# Substitutions in a nanobody designed against a Rieske domain-containing protein

Target, a Rieske domain-containing protein: MDTAAGLPFETGVRPEDCQERGHHPLRTPWGEYALHAHAGRFVAAPAWCPHMRGPLWEGTRHEDELACPWHGWRYSLEDGHCTWTPDEEEGHECEALALLQVVTGPEGTLQILPPATGP

Starting nanobody, numbered sequentially along the chain: QVQLVETGGGLVQAGGSLRLSCAASGNTLSNYNVGWFRQAPGKQRELVAAIQSDGGTDYADSVKGRFTISRDNTKGSVYLQMNSLKPEDTAVYYCAAFQFVGSTGVEYYWGRGTQVTVSS

The two are predicted to dock like this:
Amino acid sequence: MDTAAGLPFETGVRPEDCQERGHHPLRTPWGEYALHAHAGRFVAAPAWCPHMRGPLWEGTRHEDELACPWHGWRYSLEDGHCTWTPDEEEGHECEALALLQVVTGPEGTLQILPPATGP
Amino acid sequence: QVQLVETGGGLVQAGGSLRLSCAASGNTLSNYNVGWFRQAPGKQRELVAAIQSDGGTDYADSVKGRFTISRDNTKGSVYLQMNSLKPEDTAVYYCAAFQFVGSTGVEYYWGRGTQVTVSS
Repeated sequence: MDTAAGLPFETGVRPEDCQERGHHPLRTPWGEYALHAHAGRFVAAPAWCPHMRGPLWEGTRHEDELACPWHGWRYSLEDGHCTWTPDEEEGHECEALALLQVVTGPEGTLQILPPATGP
Repeated sequence: QVQLVETGGGLVQAGGSLRLSCAASGNTLSNYNVGWFRQAPGKQRELVAAIQSDGGTDYADSVKGRFTISRDNTKGSVYLQMNSLKPEDTAVYYCAAFQFVGSTGVEYYWGRGTQVTVSS
């Protein structure tokens, strides 16, 4: 539903049931995303690592960072920027995660907001 | 703060038609992306039709060809024309309006809902 990409996506997930680790991937109009607890609320991060599409949703948490289980690339859940890559990846550009905002919908389940389009 | 009001719900026999309206109190929906959602008892709320601020529309597969979402930018209202209604369309129908404000702010409003009941 391409036009639905301008509206929040209903996940059906309740805040009390969302774990700090990534939730199972959700198909959204903007790609596959997983929910993560962060700073007393929630964010949606791409389910797959931008590096080699490793399963970031299964990644480990280090406070506000999420680490991909394949090559250990780490990303901030605050703004998505890459915080660490292994030395053997020196010179490779680390693409930031495109994080999406999450709100609680009228029924108490989590909803993922569309990406900002500006201005 | 914007309040959305849905009107046009009611009882109708299968095969019939209803037209729902969504209006914002003291404001216009012209710049919002607007969606019609429905929720049957015991089920999750689902998006059935959406209209973007630029006029683009889309529909859930279960209603394509039967429902039409439209916008009247002069009145600032959004409509859902529901034709060929089936008992499985029975639900409370809600409109929701969404837009970004600046780089990170949002406006996101829901209506109170209107009951649609389709008898067999």

All structures were predicted, and the effect of each sequence change was inferred from the modelled interface rather than measured.

Step 1. p.Gly56Phe + p.Thr57Ser altered neighbouring CDR2 residues, neither in consistent contact with the target. The variant ranked lower, and the starting design remained the running best. No reliable binding mode emerged. Replacing a flexible glycine with a bulky ring may have strained the loop, though the contacts offered no explanation.

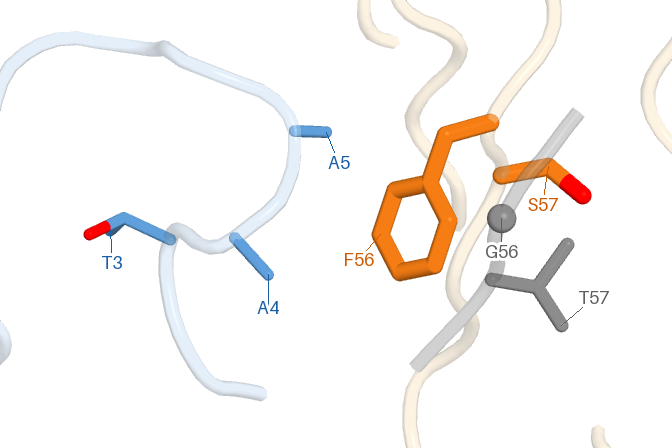
Binder p.Gly56Phe + p.Thr57Ser with target Thr3, Ala4 and Ala5, with old side chains gray, new ones orange and target residues blue. Throughout, dashed lines are the polar contacts of just the one model drawn; the description keeps to bonds found in a majority of the models.

Step 2. p.Phe98Leu + p.Ser103Gly changed CDR3, where Phe98 had packed against target Pro8, Leu113 and Pro114, and Ser103 had grazed target Ala116. The predicted effect was positive, and the variant became the running best. Leu98 kept target Pro114 and reached Leu7, which also met binder Ala50; Gly103 made no lasting contact. A smaller hydrophobic side chain may have let target Leu7 settle closer, although the glycine could also have contributed.

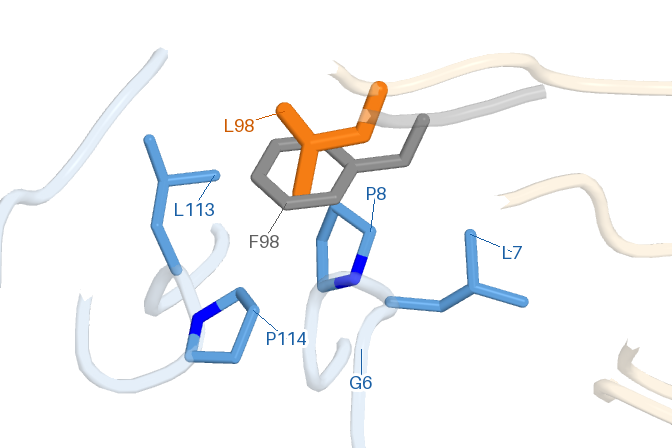
Binder p.Phe98Leu with target Gly6, Leu7, Pro8, Leu113 and Pro114.

Step 3. p.Val34Met + p.Gln52Phe replaced a CDR1 residue that brushed target Leu7 and a CDR2 residue that brushed target Ala5. The pair was expected to reduce affinity greatly and was dropped. The complex could not be modelled with confidence. Position 34 usually points into a nanobody's core, so methionine may have disturbed the fold, or the new ring may have crowded the target.

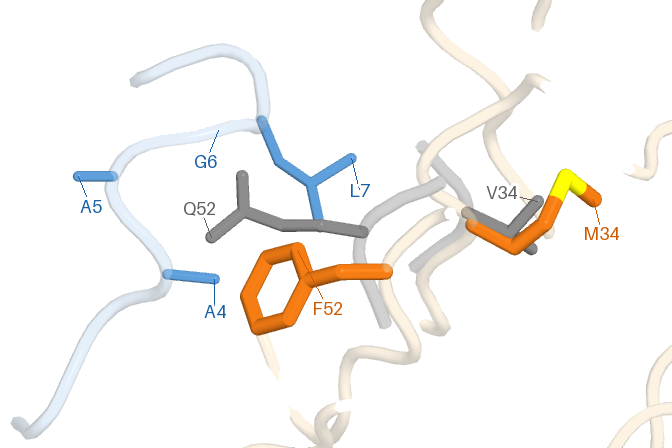
Binder p.Val34Met + p.Gln52Phe with target Ala4, Ala5, Gly6 and Leu7.

Step 4. p.Asn33Lys + p.Tyr59Met involved CDR1 Asn33, which lay against target Gly6 and hydrogen-bonded to its backbone, and CDR2 Tyr59, which skimmed target Met1. The result was computed to be unfavorable and was not kept. Lys33 still touched Gly6 but lacked the hydrogen bond, while Met59 stayed peripheral. Binder Asp58 gained target Met1, and binder Leu98 lost target Leu7. The missing backbone bond was a plausible cost.

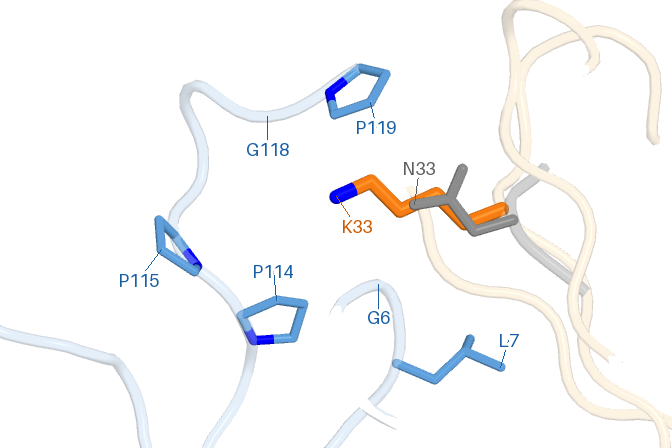
Binder p.Asn33Lys with target Gly6, Leu7, Pro114, Pro115 and Pro119.

Step 5. p.Ala96Lys + p.Phe100Ser fell in CDR3. Ala96 had only grazed target Leu7, whereas Phe100 had covered target Leu113, Pro114, Pro115 and Ala116. The variant ranked far lower and was discarded, with no dependable pose. Serine would leave that nonpolar stretch uncovered, and lysine would bring a charge close to a leucine; either might have been enough.

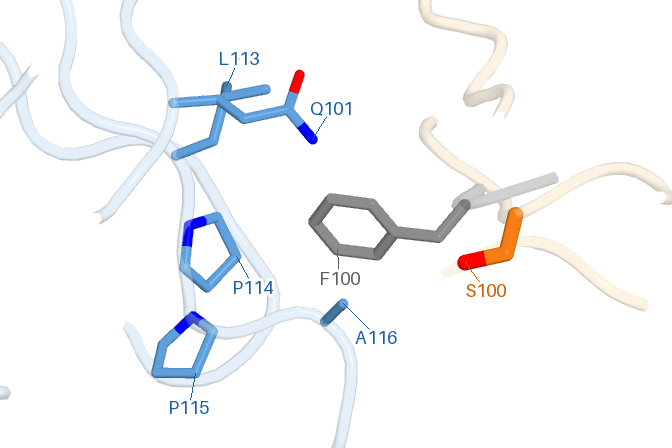
Binder p.Phe100Ser, overlaid on the earlier pose, with target Gln101 and Leu113 to Ala116.

Step 6. p.Phe100Trp + p.Tyr108Ala exchanged two CDR3 aromatics. Phe100 had rested on target Leu113 to Ala116, while Tyr108 had packed against target Pro8 and Val103 and hydrogen-bonded to Gln111. The predicted effect was negative, so the step 2 design stayed. Trp100 left Leu113, reached target Gly118 and Pro119, and bonded to the Pro115 backbone; Ala108 kept only glancing contacts. The hydrogen bond to target Glu107 passed from binder Gln39 to Tyr94. The tryptophan's added reach apparently did not offset the packing lost.

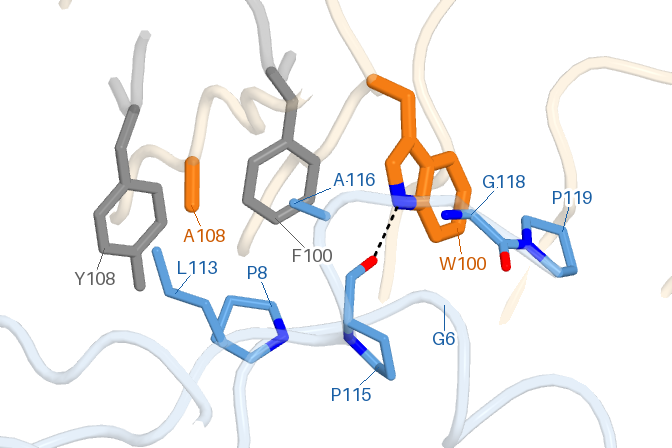
Binder p.Phe100Trp + p.Tyr108Ala with target Pro8, Leu113, Pro115, Ala116, Gly118 and Pro119.

Step 7. p.Asn33Arg + p.Asp58Ser replaced the CDR1 asparagine bonded to target Gly6 and a CDR2 aspartate lying against target Thr3. This pair was expected to enhance affinity and became the running best. Arg33 kept the Gly6 bond and added bonds to the backbone of target Pro115, Ala116 and Pro119, while Ser58 merely brushed target Asp2. Binder Gln52 gained target Pro119, and binder Leu98 traded target Leu7 for Pro8. Arginine's branched guanidinium can donate to several carbonyls at once, and probably linked the target's two ends in a way Lys33 had not. Removing an acid near target Asp2 may also have helped.

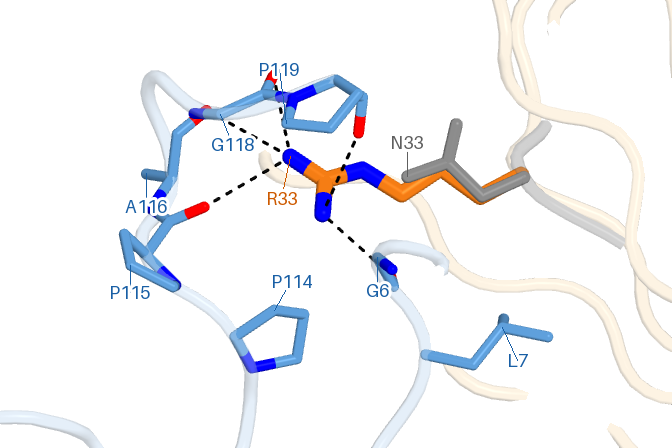
Binder p.Asn33Arg with target Gly6, Pro115, Ala116 and Pro119.

Step 8. p.Ser58Arg + p.Phe100Trp enlarged the CDR2 serine near target Asp2 and the CDR3 ring on target Leu113 to Ala116. The variant ranked lower and was set aside. Arg58 met target Ala5, and Trp100 kept the phenylalanine's contacts while adding target Gln101. However, binder Arg33 lost its bonds to target Pro115 and Ala116, suggesting that the extra bulk had disturbed its reach to that backbone.

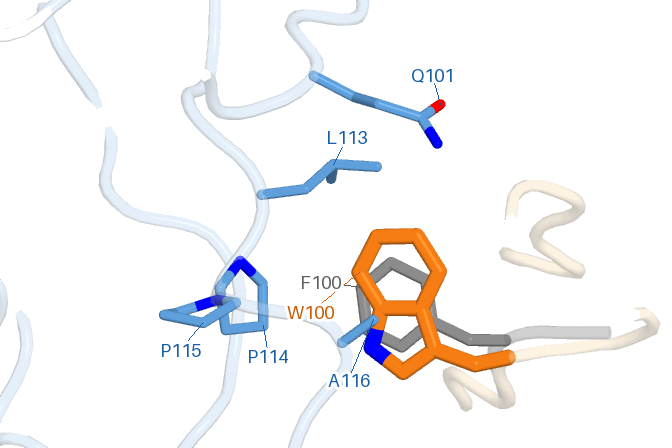
Binder p.Phe100Trp with target Gln101 and Leu113 to Ala116.

Step 9. p.Gln52Asp + p.Leu98Phe changed the CDR2 contact with target Pro119 and the CDR3 contact with target Pro8 and Pro114. The predicted effect was strongly negative, and neither substitution was retained. No trustworthy complex was obtained. Aspartate may have been repelled by the acidic target, or Phe98, tolerated in the starting design, may have fitted poorly alongside binder Arg33.

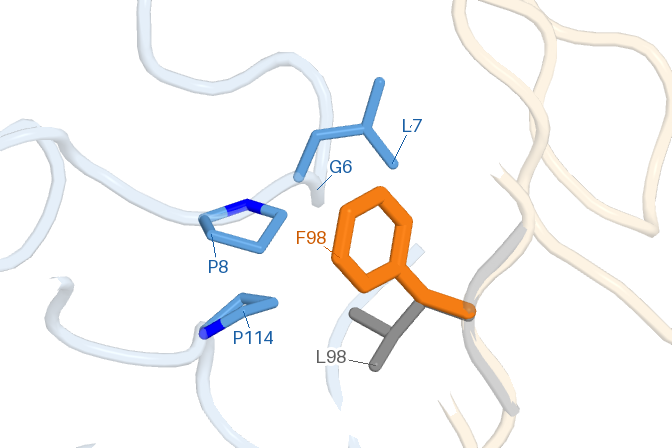
Binder p.Leu98Phe, placed on the earlier pose, with target Gly6, Leu7, Pro8 and Pro114.

Step 10. p.Arg33Leu + p.Gly35Met altered CDR1, where Arg33 had bonded to the backbone of target Gly6, Pro115, Ala116 and Pro119, and Gly35 had lain just within reach of target Leu7. The change was computed to be highly unfavorable and was rejected. Leu33 packed against target Leu7 and Met35 against Pro8, while binder Leu47 lost Leu7 and binder Leu98 lost target Pro114. Binder Gln52 took over the Gly6 bond, but leucine's side chain cannot hydrogen-bond, and losing the link between the target's ends probably mattered.

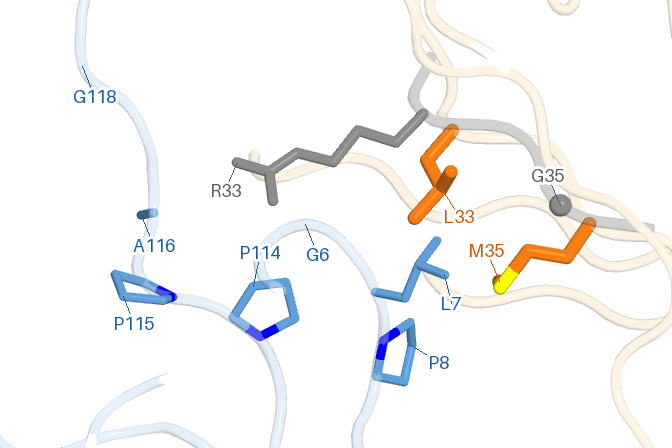
Binder p.Arg33Leu + p.Gly35Met with target Gly6, Leu7, Pro8, Pro115 and Ala116.

Step 11. p.Ser58Asp + p.Leu98Phe restored two starting residues, replacing the serine near target Asp2 and the leucine on target Pro8 and Pro114. The variant ranked far below the running best, which stayed unchanged, and its placement was uncertain. Both residues had been compatible with the starting interface, so their effect seemed to depend on context, possibly on binder Arg33 or Gly103.

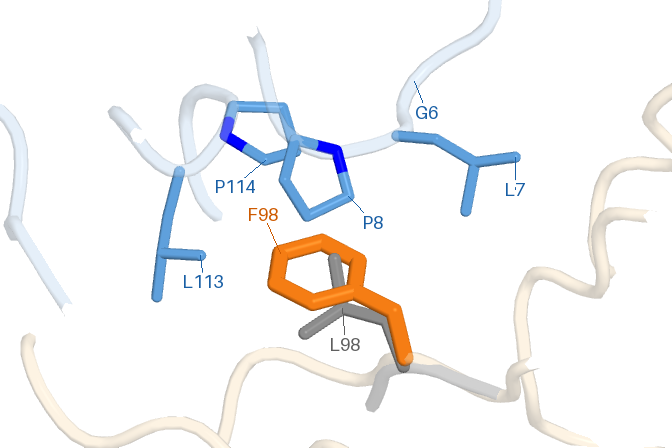
Binder p.Leu98Phe, superimposed on the earlier pose, with target Leu7, Pro8, Leu113 and Pro114.

Step 12. p.Ser58Arg + p.Leu98Arg again replaced the light CDR2 contact with target Asp2 and the CDR3 packing against target Pro8 and Pro114. A large reduction in affinity was predicted, and the pair was dropped. No convincing pose was found. Arg58 had accompanied a milder loss in step 8, so suspicion fell more on Arg98, which would bury a charge between prolines.

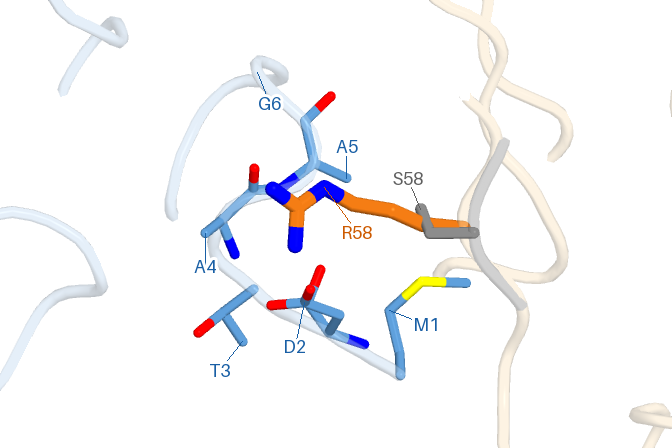
Binder p.Ser58Arg, laid onto the earlier pose, with target Met1 to Gly6.

Step 13. p.Ser58Asn + p.Phe100Leu changed the serine beside target Asp2 and the ring covering target Leu113 to Ala116. The outcome was computed to be unfavorable, and the step 7 design stood. Asn58 touched target Ala5, while Leu100 held only target Pro114 and Ala116. Binder Arg33 lost its Pro115 and Ala116 bonds, although binder Phe37 and Leu98 gained target Leu7. Leucine probably lacked the broad, flat face that suits consecutive prolines.

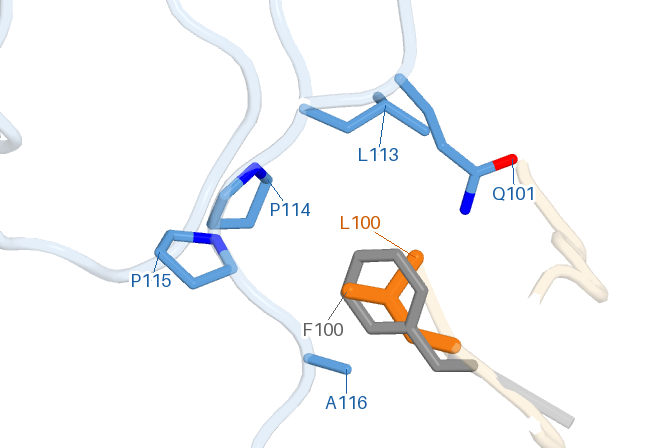
Binder p.Phe100Leu with target Gln101 and Leu113 to Ala116.

Step 14. p.Gly35Gln + p.Ser58Thr enlarged CDR1 and CDR2 residues that had only grazed target Leu7 and Asp2, respectively. The variant ranked much lower and was not carried forward. Its binding mode was unresolved. Serine to threonine is conservative, so the likelier problem was a long polar side chain intruding on the space around target Leu7.

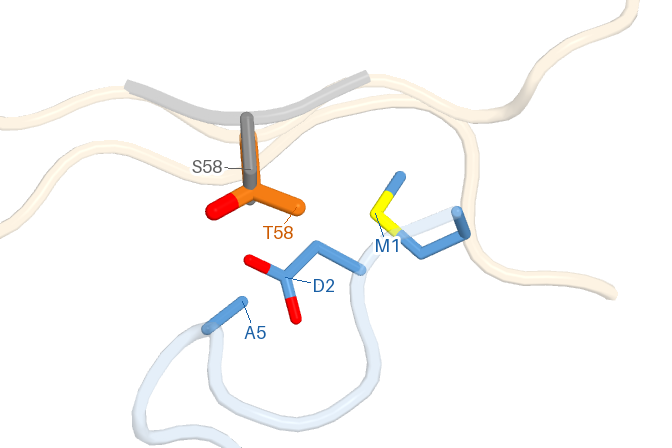
Binder p.Ser58Thr, overlaid on the earlier pose, with target Met1, Asp2 and Ala5.

Step 15. p.Ser58Tyr + p.Phe100Gln added a ring near target Asp2 and removed the one lying along target Leu113 to Ala116. The predicted effect was sharply negative, leaving the running best in place. The model gave no reliable complex. A polar amide would be a poor partner for that nonpolar stretch, though the bulk of Tyr58 could not be excluded.

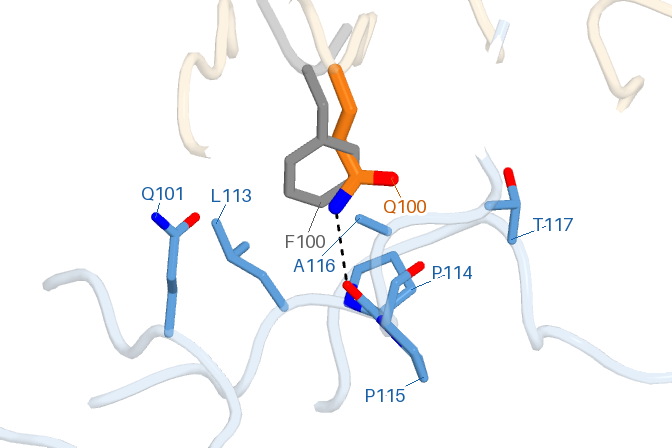
Binder p.Phe100Gln with target Gln101 and Leu113 to Thr117.

Step 16. p.Arg33Gly + p.Phe100Tyr replaced the arginine bonded to both ends of the target and the phenylalanine on target Leu113 to Ala116. The pair was expected to reduce affinity severely and was discarded. No credible pose remained. Glycine removed the whole hydrogen-bonding side chain, the more obvious cost, so little could be concluded about tyrosine's added hydroxyl.

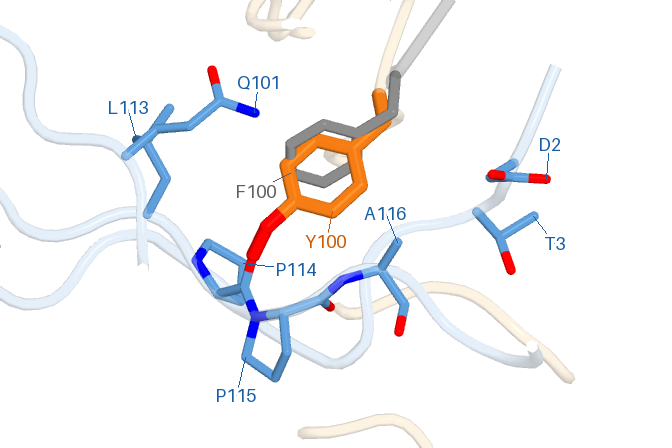
Binder p.Phe100Tyr with target Asp2, Thr3, Gln101 and Leu113 to Ala116.

Step 17. p.Gln52Arg + p.Tyr108Leu involved CDR2 Gln52, which rested on target Pro119, and CDR3 Tyr108, which contacted target Pro8, Val103 and Gln111. The variant ranked higher and became the running best. Arg52 kept Pro119, and Leu108 kept only Pro8, so the Gln111 hydrogen bond proved dispensable here. Binder Leu98 shifted from target Pro8 to Leu7, binder Phe37 also gained Leu7, and binder Gln44 met target Glu10. Closer packing around Leu7, or added positive charge facing an acidic target, could have explained the gain.

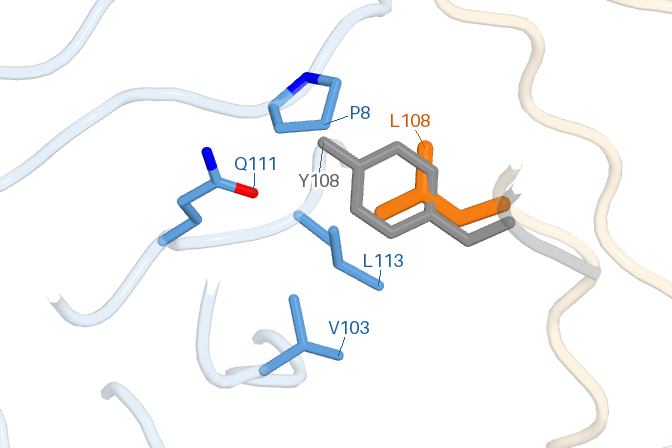
Binder p.Tyr108Leu with target Pro8, Val103, Gln111 and Leu113.

Step 18. p.Ser58Leu + p.Phe100Met replaced the CDR2 serine, now skimming target Met1 and Ala5, and the CDR3 ring on target Leu113 to Ala116. The predicted effect was negative, and the pair was not adopted. Leu58 reached target Ala4, but Met100 covered only target Pro114 and Ala116. Binder Arg33, Leu47 and Thr104 lost contacts with target Pro115, Leu7 and Gln101, respectively. As with Leu100, a flexible chain seemed an incomplete replacement for the ring.

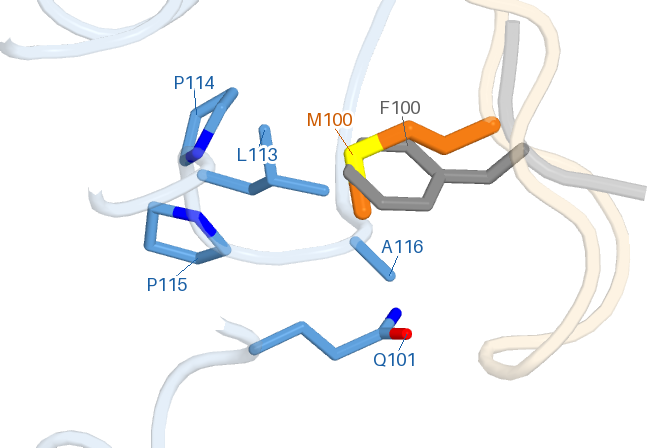
Binder p.Phe100Met with target Gln101 and Leu113 to Ala116.

Step 19. p.Gly35Asp + p.Leu108Pro changed the CDR1 glycine bordering target Leu7 and the CDR3 leucine against target Pro8. The combination was computed to be very unfavorable, so the running best was retained. The complex could not be placed with confidence. Aspartate would put a charge beside Leu7, and proline could have distorted the CDR3 backbone.

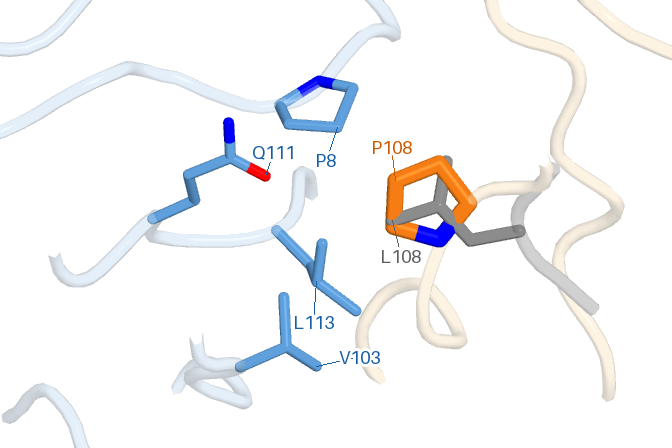
Binder p.Leu108Pro, superimposed on the earlier pose, with target Pro8, Val103, Gln111 and Leu113.

The best design overall came from step 17 and carried p.Asn33Arg + p.Gln52Arg + p.Asp58Ser + p.Phe98Leu + p.Ser103Gly + p.Tyr108Leu. It ranked far above the starting design, with a confidently predicted interface.

Final nanobody: QVQLVETGGGLVQAGGSLRLSCAASGNTLSNYRVGWFRQAPGKQRELVAAIRSDGGTSYADSVKGRFTISRDNTKGSVYLQMNSLKPEDTAVYYCAALQFVGGTGVELYWGRGTQVTVSS

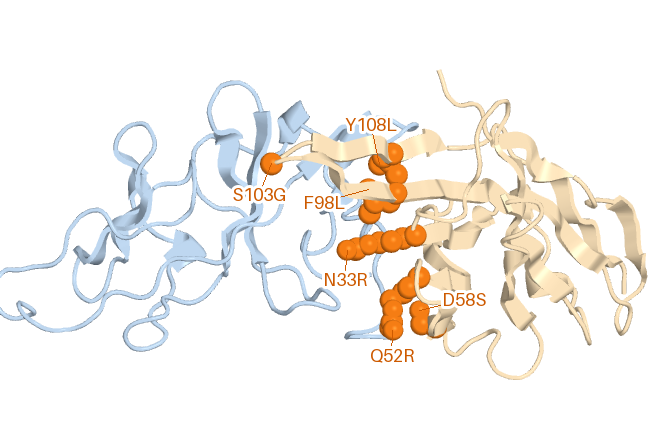
The whole final complex, with the target pale blue, the binder pale orange and side chains that differ from the start as orange spheres.

The predictions favored a binder that held both ends of the target together, although paired substitutions left individual contributions inferred. Binder position 33 was best served by arginine, which in the final model bonded to the backbone of target Gly6, Pro115, Thr117, Gly118 and Pro119. Position 100 favored phenylalanine across target Leu113 to Ala116; every variant replacing it ranked lower.

Target Leu7 called for a hydrophobic cradle, supplied by binder Phe37, Leu47, Ala50 and Leu98, with Gly35 apparently leaving room. Leucine suited binder position 98, which also met target Pro114, and position 108, against target Pro8. Binder Arg52 and Asp54 lay against target Pro119, and a small serine sufficed at binder position 58. Other contacts came from positions never varied: binder Gln39 and Arg45 formed a hydrogen bond and a salt bridge with target Glu107, while binder Thr104, Val106 and Trp110 met target Gln101, Leu113 and Pro106, respectively.

The predictions argued against any side chain at binder position 35 among those tried, losing Arg33, restoring the ring at 98 in the later background, and placing polar or charged groups against the target's leucines and prolines. New contacts did not make up for disturbing the backbone bonds of binder Arg33.